Substitutions in a nanobody against an Elizabethkingia single-stranded DNA-binding protein

The target is single-stranded DNA-binding protein from Elizabethkingia, with this sequence: MEKTNRIYLSGEIIADVDFSCESCAIAWVKLETIDSFVDEAGEEYSTVQDHNLVAVGNIAEIFKNFLLKGMKIQVWGKLAYHSYKEGDKDLRHVSIHVEKVKY

The starting nanobody, numbered sequentially along its chain, is: QVQLVESGGGLVQAGGSLRLSCAASGSDFSGHPMGWYRQAPGKQRELVAAILSNGTKGYADSVKGRFTISRDNAKNTVYLQMNSLKPGDTAVYYCNLMDFEDDDLKYYWGQGTQVTVSS

A model of the two together, with the target as the first chain:
Amino acid sequence: MEKTNRIYLSGEIIADVDFSCESCAIAWVKLETIDSFVDEAGEEYSTVQDHNLVAVGNIAEIFKNFLLKGMKIQVWGKLAYHSYKEGDKDLRHVSIHVEKVKY
Amino acid sequence: QVQLVESGGGLVQAGGSLRLSCAASGSDFSGHPMGWYRQAPGKQRELVAAILSNGTKGYADSVKGRFTISRDNAKNTVYLQMNSLKPGDTAVYYCNLMDFEDDDLKYYWGQGTQVTVSS
Repeated sequence: MEKTNRIYLSGEIIADVDFSCESCAIAWVKLETIDSFVDEAGEEYSTVQDHNLVAVGNIAEIFKNFLLKGMKIQVWGKLAYHSYKEGDKDLRHVSIHVEKVKY
Repeated sequence: QVQLVESGGGLVQAGGSLRLSCAASGSDFSGHPMGWYRQAPGKQRELVAAILSNGTKGYADSVKGRFTISRDNAKNTVYLQMNSLKPGDTAVYYCNLMDFEDDDLKYYWGQGTQVTVSS
């Protein structure tokens, strides 16, 4: 059995791209997705979710230089979990490391 | 090869409007992202508006609601309609085209057009 970690999202950028390191091209992006479901009675339901994206290198440069809040894009990447401390609390953060973007 | 020609800049009073144009030539770039940057004296060049291959548009917060980007694919031309202009919009405005294929990222820039907003 092959172990895999692959993510595809299609959504909208909902916050300004955060370019947090001048000497290392890293971009932090918030992407909104909407999932729809139709029940057996034909009623439509939807769920809105915000995703934390991280991009490096050329992809980070694309986000910095061309991608703005309100734009709709497709991303492929991997889930990544990071544990850290804030004061006495142990926190766990999830992000999607972007490997491909389509615009 | 690829050439970008901006036009439409000039002097305008605060509250006025200008429409910038950028014609791309040298090949068919109707499916490429294009954008507008500006650079005021002593400041870094900033992205103002962009339109993606899929047709979606984005704006910097400083111009949202006042500027509108659009594209005419038949003319290979992108436009920036600038309304409610403020003295802080004074800058050289540059058209930009992004070409990213096979991990080769290239930017093409026009020569710029001056926009001056007087109070």

All structures and binding outcomes here are computed predictions, not measurements.

The first variant makes Asn54Phe and Thr56Glu in the nanobody's CDR2. The baseline, meaning the best design so far, is the starting sequence, which has no reliable placement on the target, so neither old residue has known contacts. Binding-wise, the variant is predicted to be impaired. It cannot be placed reliably either, and both substitutions are dropped.

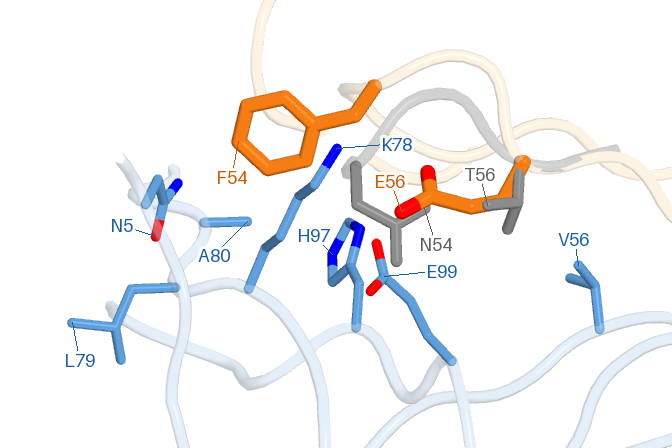
Asn54Phe and Thr56Glu near target Val56, Lys78 and His97, with the old binder laid onto the new pose, old side chains gray, new ones orange and target residues blue. The close-ups each come from a single predicted structure, whose polar contacts are dashed; the text counts only contacts that most of the models share.

Next come Pro33Asn in CDR1 and Ser53Gln in CDR2, again at positions without known partners. When it comes to this pair, predicted binding gets worse. Both new amides can form hydrogen bonds, but no dependable pose emerges to show them doing so.

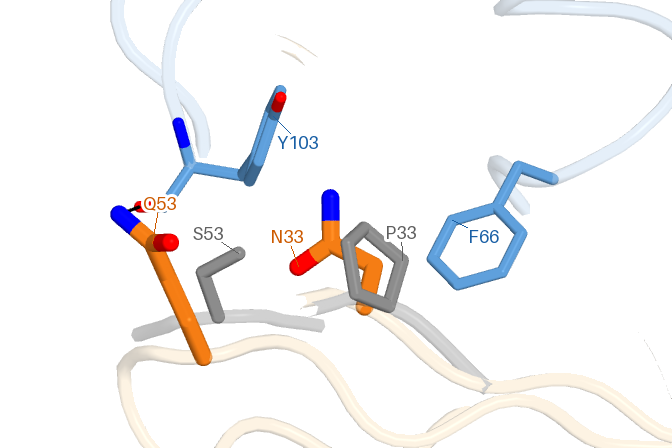
Pro33Asn and Ser53Gln with target Phe66 and Tyr103.

Leu52Asn makes a CDR2 position polar, while Asp103Leu makes one in CDR3 hydrophobic. Neither leucine nor aspartate has an established contact in the baseline. From what the model says, the pair likely diminishes binding. The placement stays uncertain, so contacts cannot explain why.

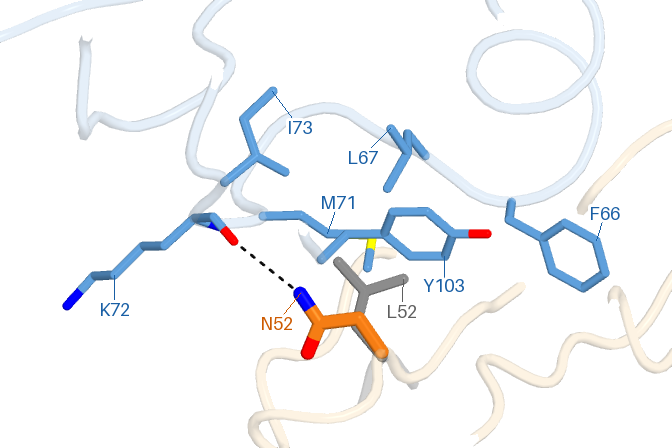
Leu52Asn with target Phe66, Leu67, Met71 and Tyr103.

Asn54Asp and Gly58Ala add a negative charge and a methyl group to CDR2, at sites with no assigned contacts. Predicted binding is impaired. Even these modest changes leave the complex unresolved, and neither is kept.

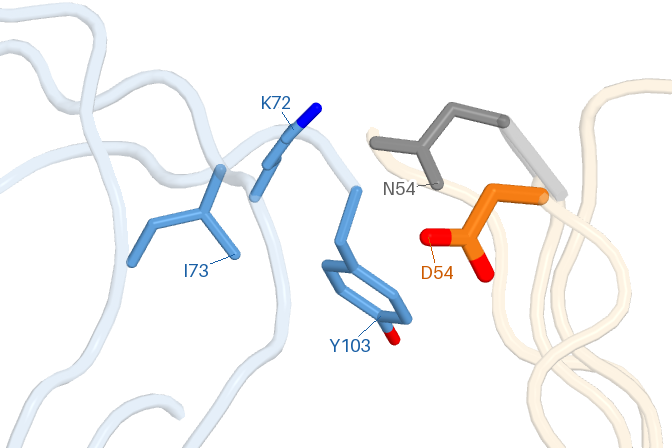
Asn54Asp with target Lys72, Ile73 and Tyr103.

Asn54Asp is tried again, now with Pro33Thr, which frees the CDR1 backbone from the proline ring. The old residues' partners remain unknown. With this combination, modelled binding gets worse, and the pose is still doubtful. Aspartate at 54 has now appeared in two weaker variants, though never alone.

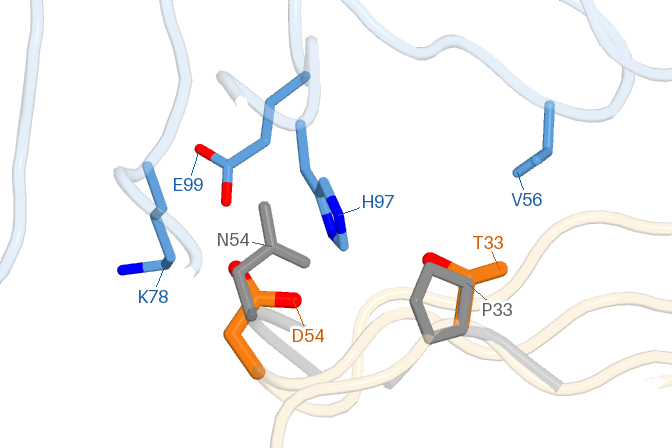
Pro33Thr and Asn54Asp near target Val56, Lys78, His97 and Glu99, with the old binder laid onto the new pose.

Ser53Asn, Asn54Tyr and Tyr59Trp enlarge three side chains in the CDR2 region, none with a defined contact. According to the model, they likely diminish binding. Large aromatic rings can bury much surface, but here they produce no trustworthy interface.

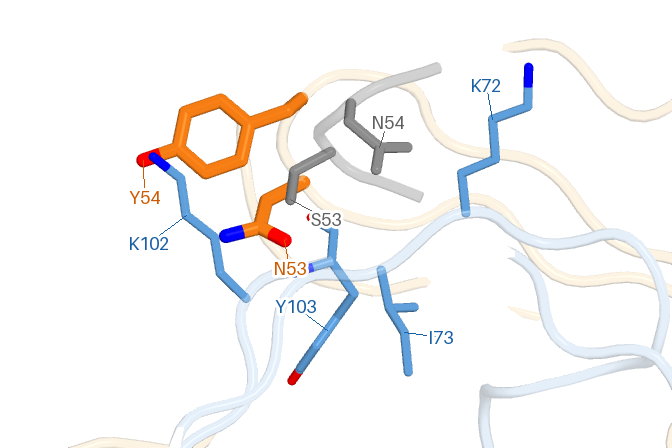
Asn54Tyr and Ser53Asn with target Lys72, Ile73, Lys102 and Tyr103.

Leu52Phe, Gly58Asp and Tyr59Ala add one ring, remove another and introduce a charge in the same region, where the baseline offers no contacts to compare. Binding-wise, the prediction is for an impaired variant. Its position on the target is too uncertain to blame any one substitution.

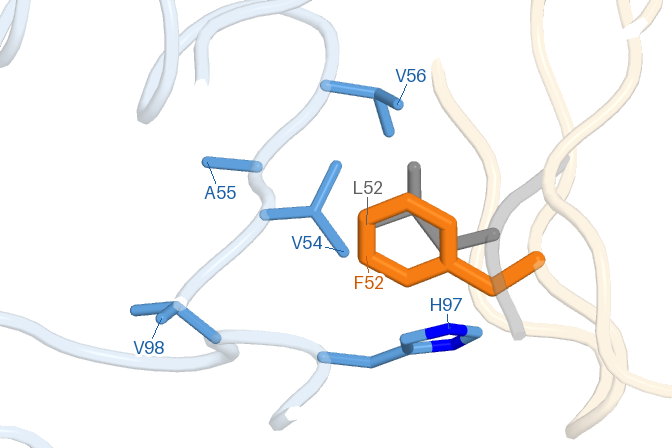
Leu52Phe near target Val54, Val56 and His97, with the old binder laid onto the new pose.

Thr56Asn in CDR2 is paired with Phe100Leu in CDR3, and what the threonine and phenylalanine touch is undetermined. Now, with an amide at 56 and no ring at 100, predicted binding gets worse. No credible pose appears, and the baseline stays.

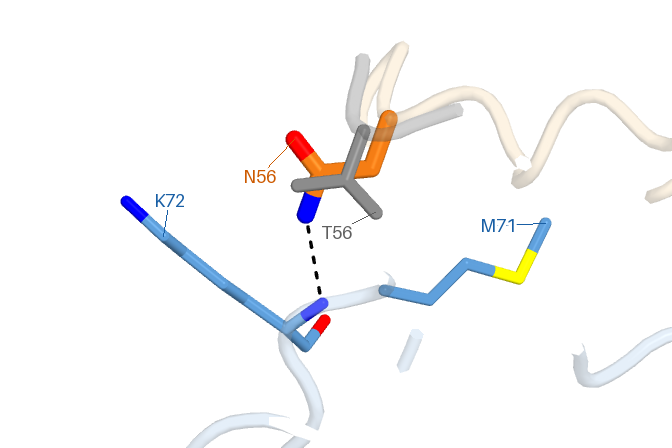
Thr56Asn with target Met71 and Lys72.

Tyr59Trp returns alongside Asp103Ser, which removes a negative charge from CDR3. Neither original residue has an identified partner. The model suggests that the pair likely diminishes binding, and it again gives no reliable contacts to interpret.

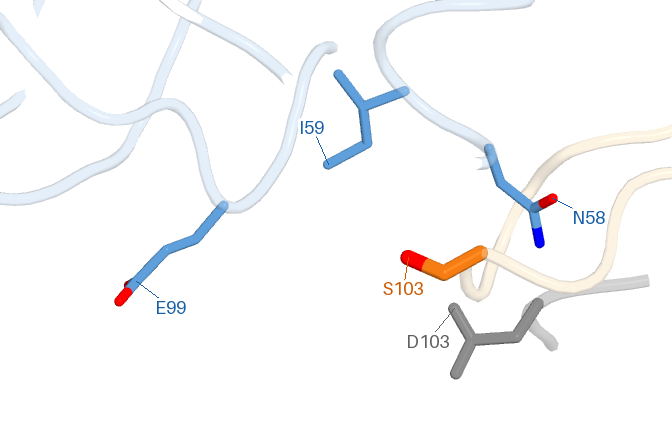
Asp103Ser with target Asn58, Ile59 and Glu99.

Ser53Tyr and Thr56Arg replace two small CDR2 hydroxyl residues, both without known contacts, with an aromatic ring and a long cation. Computed binding is impaired. The extra reach does not settle the nanobody on any site.

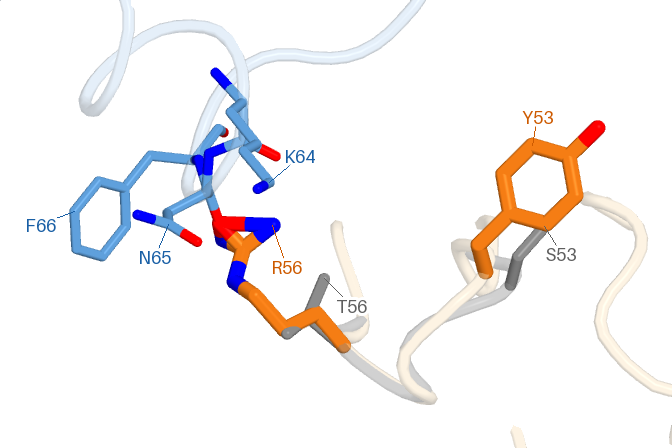
Thr56Arg and Ser53Tyr near target Lys64, Asn65 and Phe66, with the old binder laid onto the new pose.

Leu52Val and Gly58Leu shift hydrophobic bulk from one CDR2 position to another, neither with a known role. When it comes to this exchange, binding is expected to get worse. The arrangement of the two proteins remains unclear.

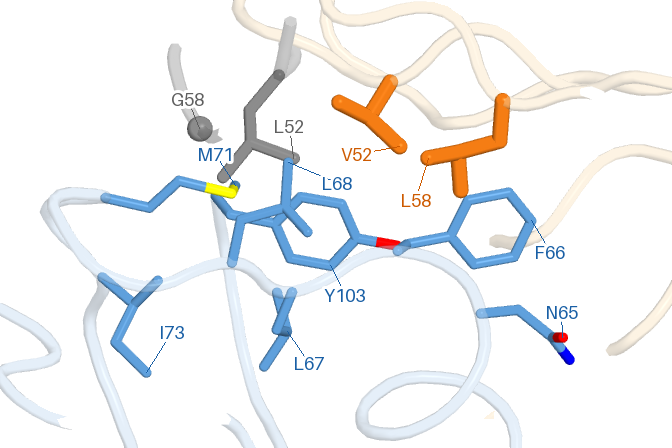
Leu52Val and Gly58Leu with target Phe66, Leu67, Leu68 and Met71.

Gly35Val, at the end of CDR1, and Asn96Ile, at the base of CDR3, install branched hydrophobic side chains where no contacts are yet assigned. From what the model says, they likely diminish binding. With no dependable structure, the cause is open.

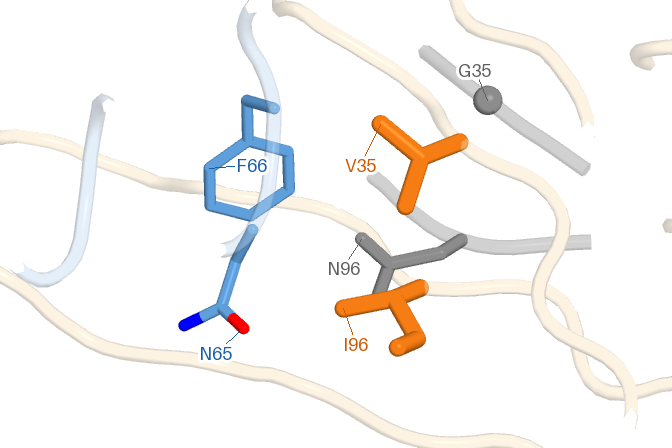
Gly35Val and Asn96Ile with target Asn65 and Phe66.

Asn96Ile is next combined with Ser53Trp in CDR2, again replacing polar residues of unknown contacts. Binding-wise, this variant is predicted to be impaired. It has no convincing placement, and the starting sequence remains the baseline.

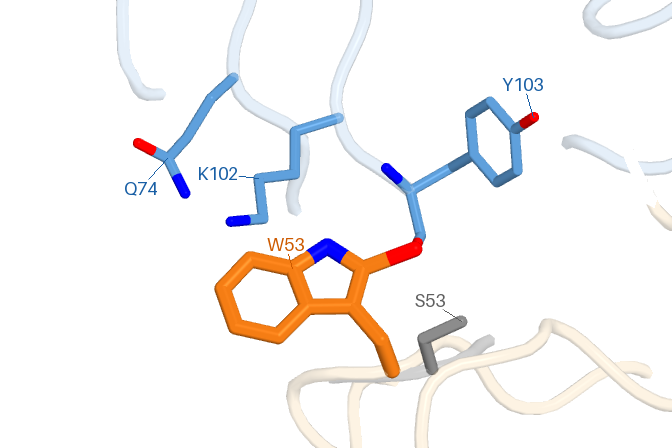
Ser53Trp with target Gln74, Lys102 and Tyr103.

Thr56Ser removes a methyl group in CDR2, and Met98Leu puts a branched side chain in place of a flexible one in CDR3. Neither old residue has a defined partner. With this pair, predicted binding gets far better, and the nanobody takes up an interpretable pose. Ser56 rests against target Met71 and hydrogen bonds to the backbone of target Lys72. Leu98 nestles against target Ile62, Phe66 and Tyr103.

Leucine plausibly fits this hydrophobic patch with less conformational freedom to lose than methionine, while serine may bring its hydroxyl to the target backbone more easily than threonine. Neither substitution is tested alone, so the credit is shared. Both enter the new baseline.

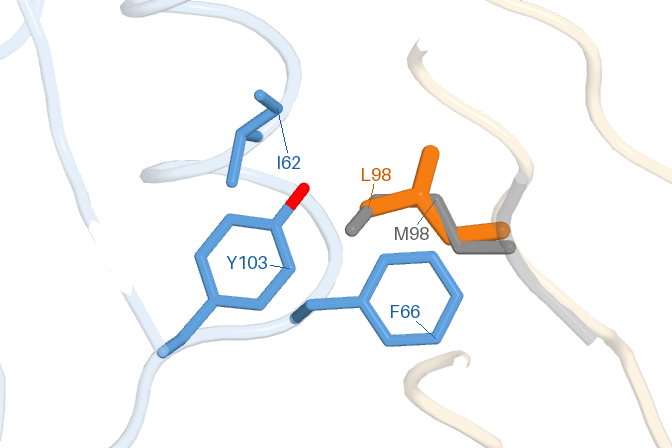
Met98Leu with target Ile62, Phe66 and Tyr103.

The next variant adds Met34Leu in CDR1 and Tyr107Phe in CDR3. Met34 only grazes target Phe66. Tyr107 lies against target Asn65 and Phe66, and hydrogen bonds to target Asn65 and the backbone of target Glu61. According to the model, the pair likely enhances binding.

Leu34 stays at the margin of target Phe66. Phe107 loses both hydrogen bonds but makes close contact with target Glu61, Asn65 and Phe66. The ring may matter more than the hydroxyl on this helix, since a buried polar group must repay the cost of shedding water. Leu34 could also contribute from within the nanobody's fold. Both are carried forward.

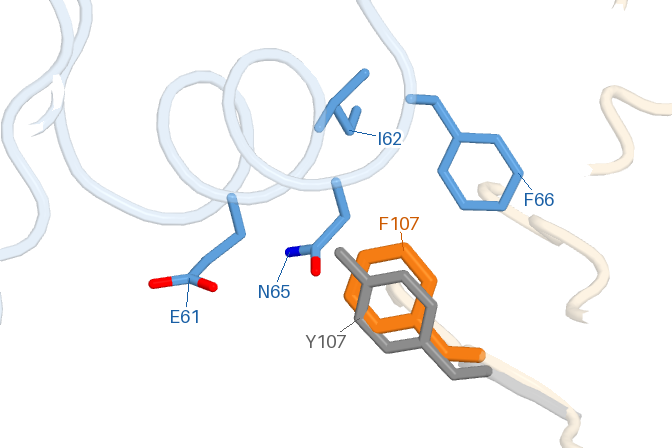
Tyr107Phe with target Glu61, Ile62, Asn65 and Phe66.

Ser53Asn and Ser56Asp both alter CDR2. Ser53 sits against target Tyr103 and shares a backbone-to-backbone hydrogen bond with it, while Ser56 touches target Met71 and bonds to the backbone of target Lys72. Binding-wise, the variant is predicted to be severely impaired, and the reliable pose is lost.

One possible reason is that aspartate, which normally cannot donate a hydrogen bond, replaces a hydroxyl with a charge beside the target's backbone and a nonpolar methionine. Asn53 may also disturb the loop. The baseline keeps both serines.

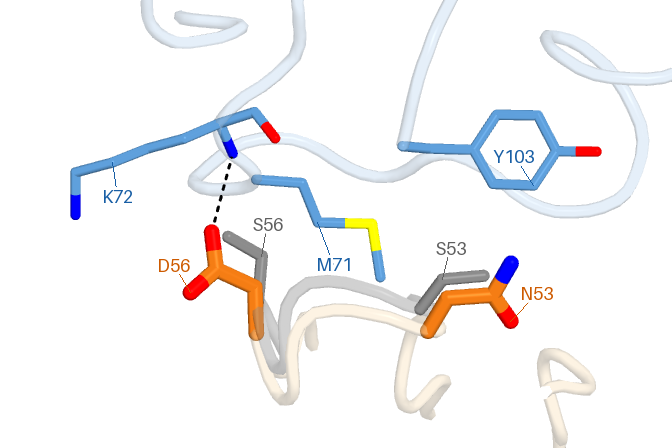
Ser56Asp and Ser53Asn with target Met71, Lys72 and Tyr103.

Gly35Met, Leu52Trp and Ser56Gln each add bulk. Gly35, in CDR1, just brushes target Phe66. In CDR2, Leu52 fits against target Leu67, Met71 and Tyr103, and Ser56 holds its contacts with target Met71 and Lys72. When it comes to this trio, predicted binding gets far worse.

The nanobody can no longer be placed with confidence. Crowding is a reasonable inference, because all three positions are already close to the target, but their separate effects are unknown. None is kept.

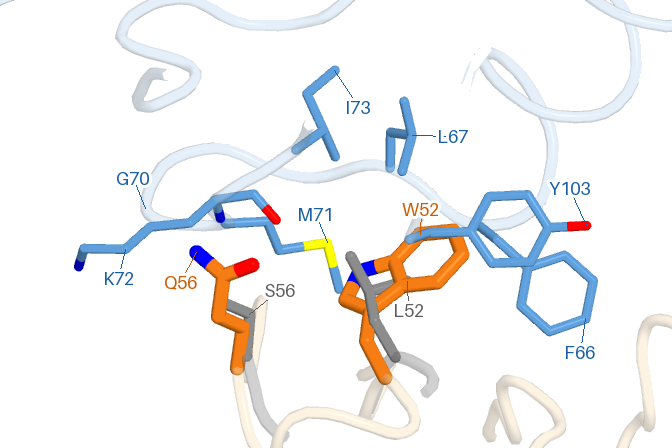
Leu52Trp and Ser56Gln with target Phe66, Leu67, Met71, Lys72 and Tyr103, with the variant laid onto the earlier design's pose.

Pro33Leu in CDR1 comes with Ser53Pro and Lys57Ala in CDR2. Pro33 contacts target Phe66 and Tyr103, Ser53 has its contact and backbone bond with target Tyr103, and Lys57 skims target Lys69, Gly70 and Met71. From what the model says, the combination likely enhances binding.

Leu33 meets the same two rings as the proline did, and Ala57 remains peripheral. Pro53, which has no backbone NH, loses the hydrogen bond but still leans on target Tyr103, while the nanobody's Leu98 loses touch with that residue. These contacts do not explain the gain by themselves. Leucine may fill the space by the rings better, proline may stiffen CDR2, and alanine removes a positive charge near target Lys69. All three join the baseline.

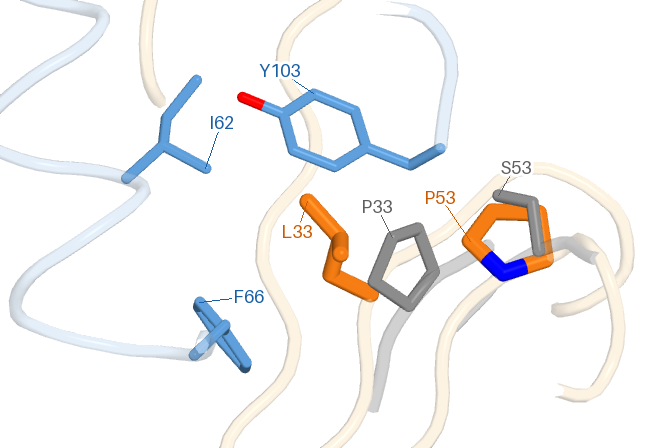
Pro33Leu and Ser53Pro with target Ile62, Phe66 and Tyr103.

Asn54Ser in CDR2 is paired with Lys106Tyr in CDR3. Asn54 lies against target Tyr103, shares a backbone-to-backbone hydrogen bond with it, and also bonds to the backbone of target Lys72. Lys106 has no persistent target contact. Binding-wise, the variant is predicted to be impaired.

Ser54 keeps the backbone pairing and adds a hydrogen bond to the backbone of target Tyr103, but gives up the packing there and the link to target Lys72. Tyr106 finds no lasting partner. Serine may be too short to bridge the two target segments, although an indirect effect of Tyr106 cannot be excluded. Neither is kept.

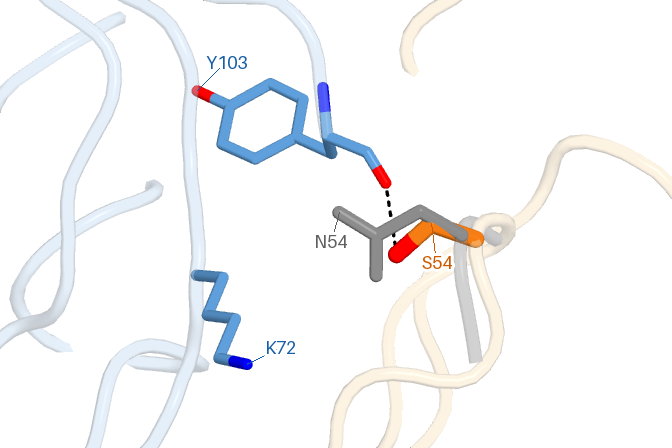
Asn54Ser with target Lys72 and Tyr103.

The best design overall therefore carries Pro33Leu, Met34Leu, Ser53Pro, Thr56Ser, Lys57Ala, Met98Leu and Tyr107Phe. Its predicted binding is far better than that of the starting nanobody, though its interface is modelled with only moderate confidence. Its sequence is: QVQLVESGGGLVQAGGSLRLSCAASGSDFSGHLLGWYRQAPGKQRELVAAILPNGSAGYADSVKGRFTISRDNAKNTVYLQMNSLKPGDTAVYYCNLLDFEDDDLKFYWGQGTQVTVSS

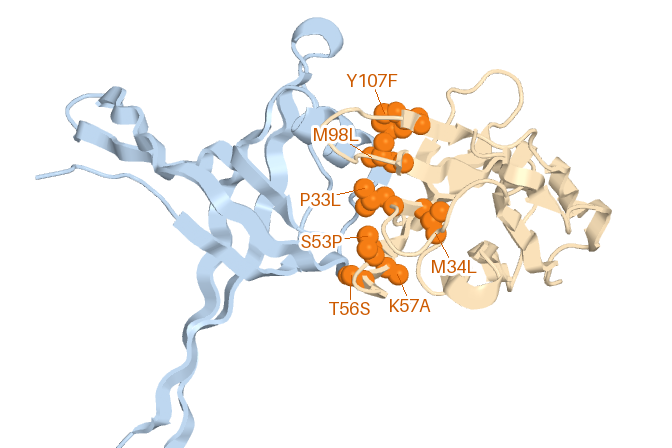
The whole final complex, with the target pale blue, the binder pale orange and side chains that differ from the start as orange spheres.

The predictions favor a binder that covers the target's hydrophobic patch of Ile62, Phe66, Leu67, Leu68, Met71 and Tyr103 with closely fitting, mostly nonpolar side chains. The nanobody's Leu33, Leu47, Ala50, Asn96, Leu98 and Phe107 surround target Phe66. Its Leu98, Phe100 and Leu105 cover target Ile62, and its Leu33, Leu52, Pro53 and Phe100 meet target Tyr103. Leucine at binder positions 33, 52 and 98, proline at 53 and phenylalanine at 107 are the favored set, although every gain comes from substitutions made together.

Around that patch, the predictions favor compact polar residues that reach the target's backbone. In the nanobody, Ser56 bonds to target Lys72, and Asn54 links target Lys72 and Tyr103. The framework helps too: binder Tyr37 hydrogen bonds to target Asn65, and binder Asp61 forms a salt bridge with target Lys69, despite lying near the like-charged target Asp16.

The changes to avoid, on these predictions, are larger or charged side chains at binder position 56, added bulk at 35 and 52, and replacement of Asn54. Each appears only in weaker variants, always alongside other substitutions, so these are cautions and not isolated effects. The modelled interface can spare the hydrogen bonds at binder positions 53 and 107, and it appears to favor a close fit over added size.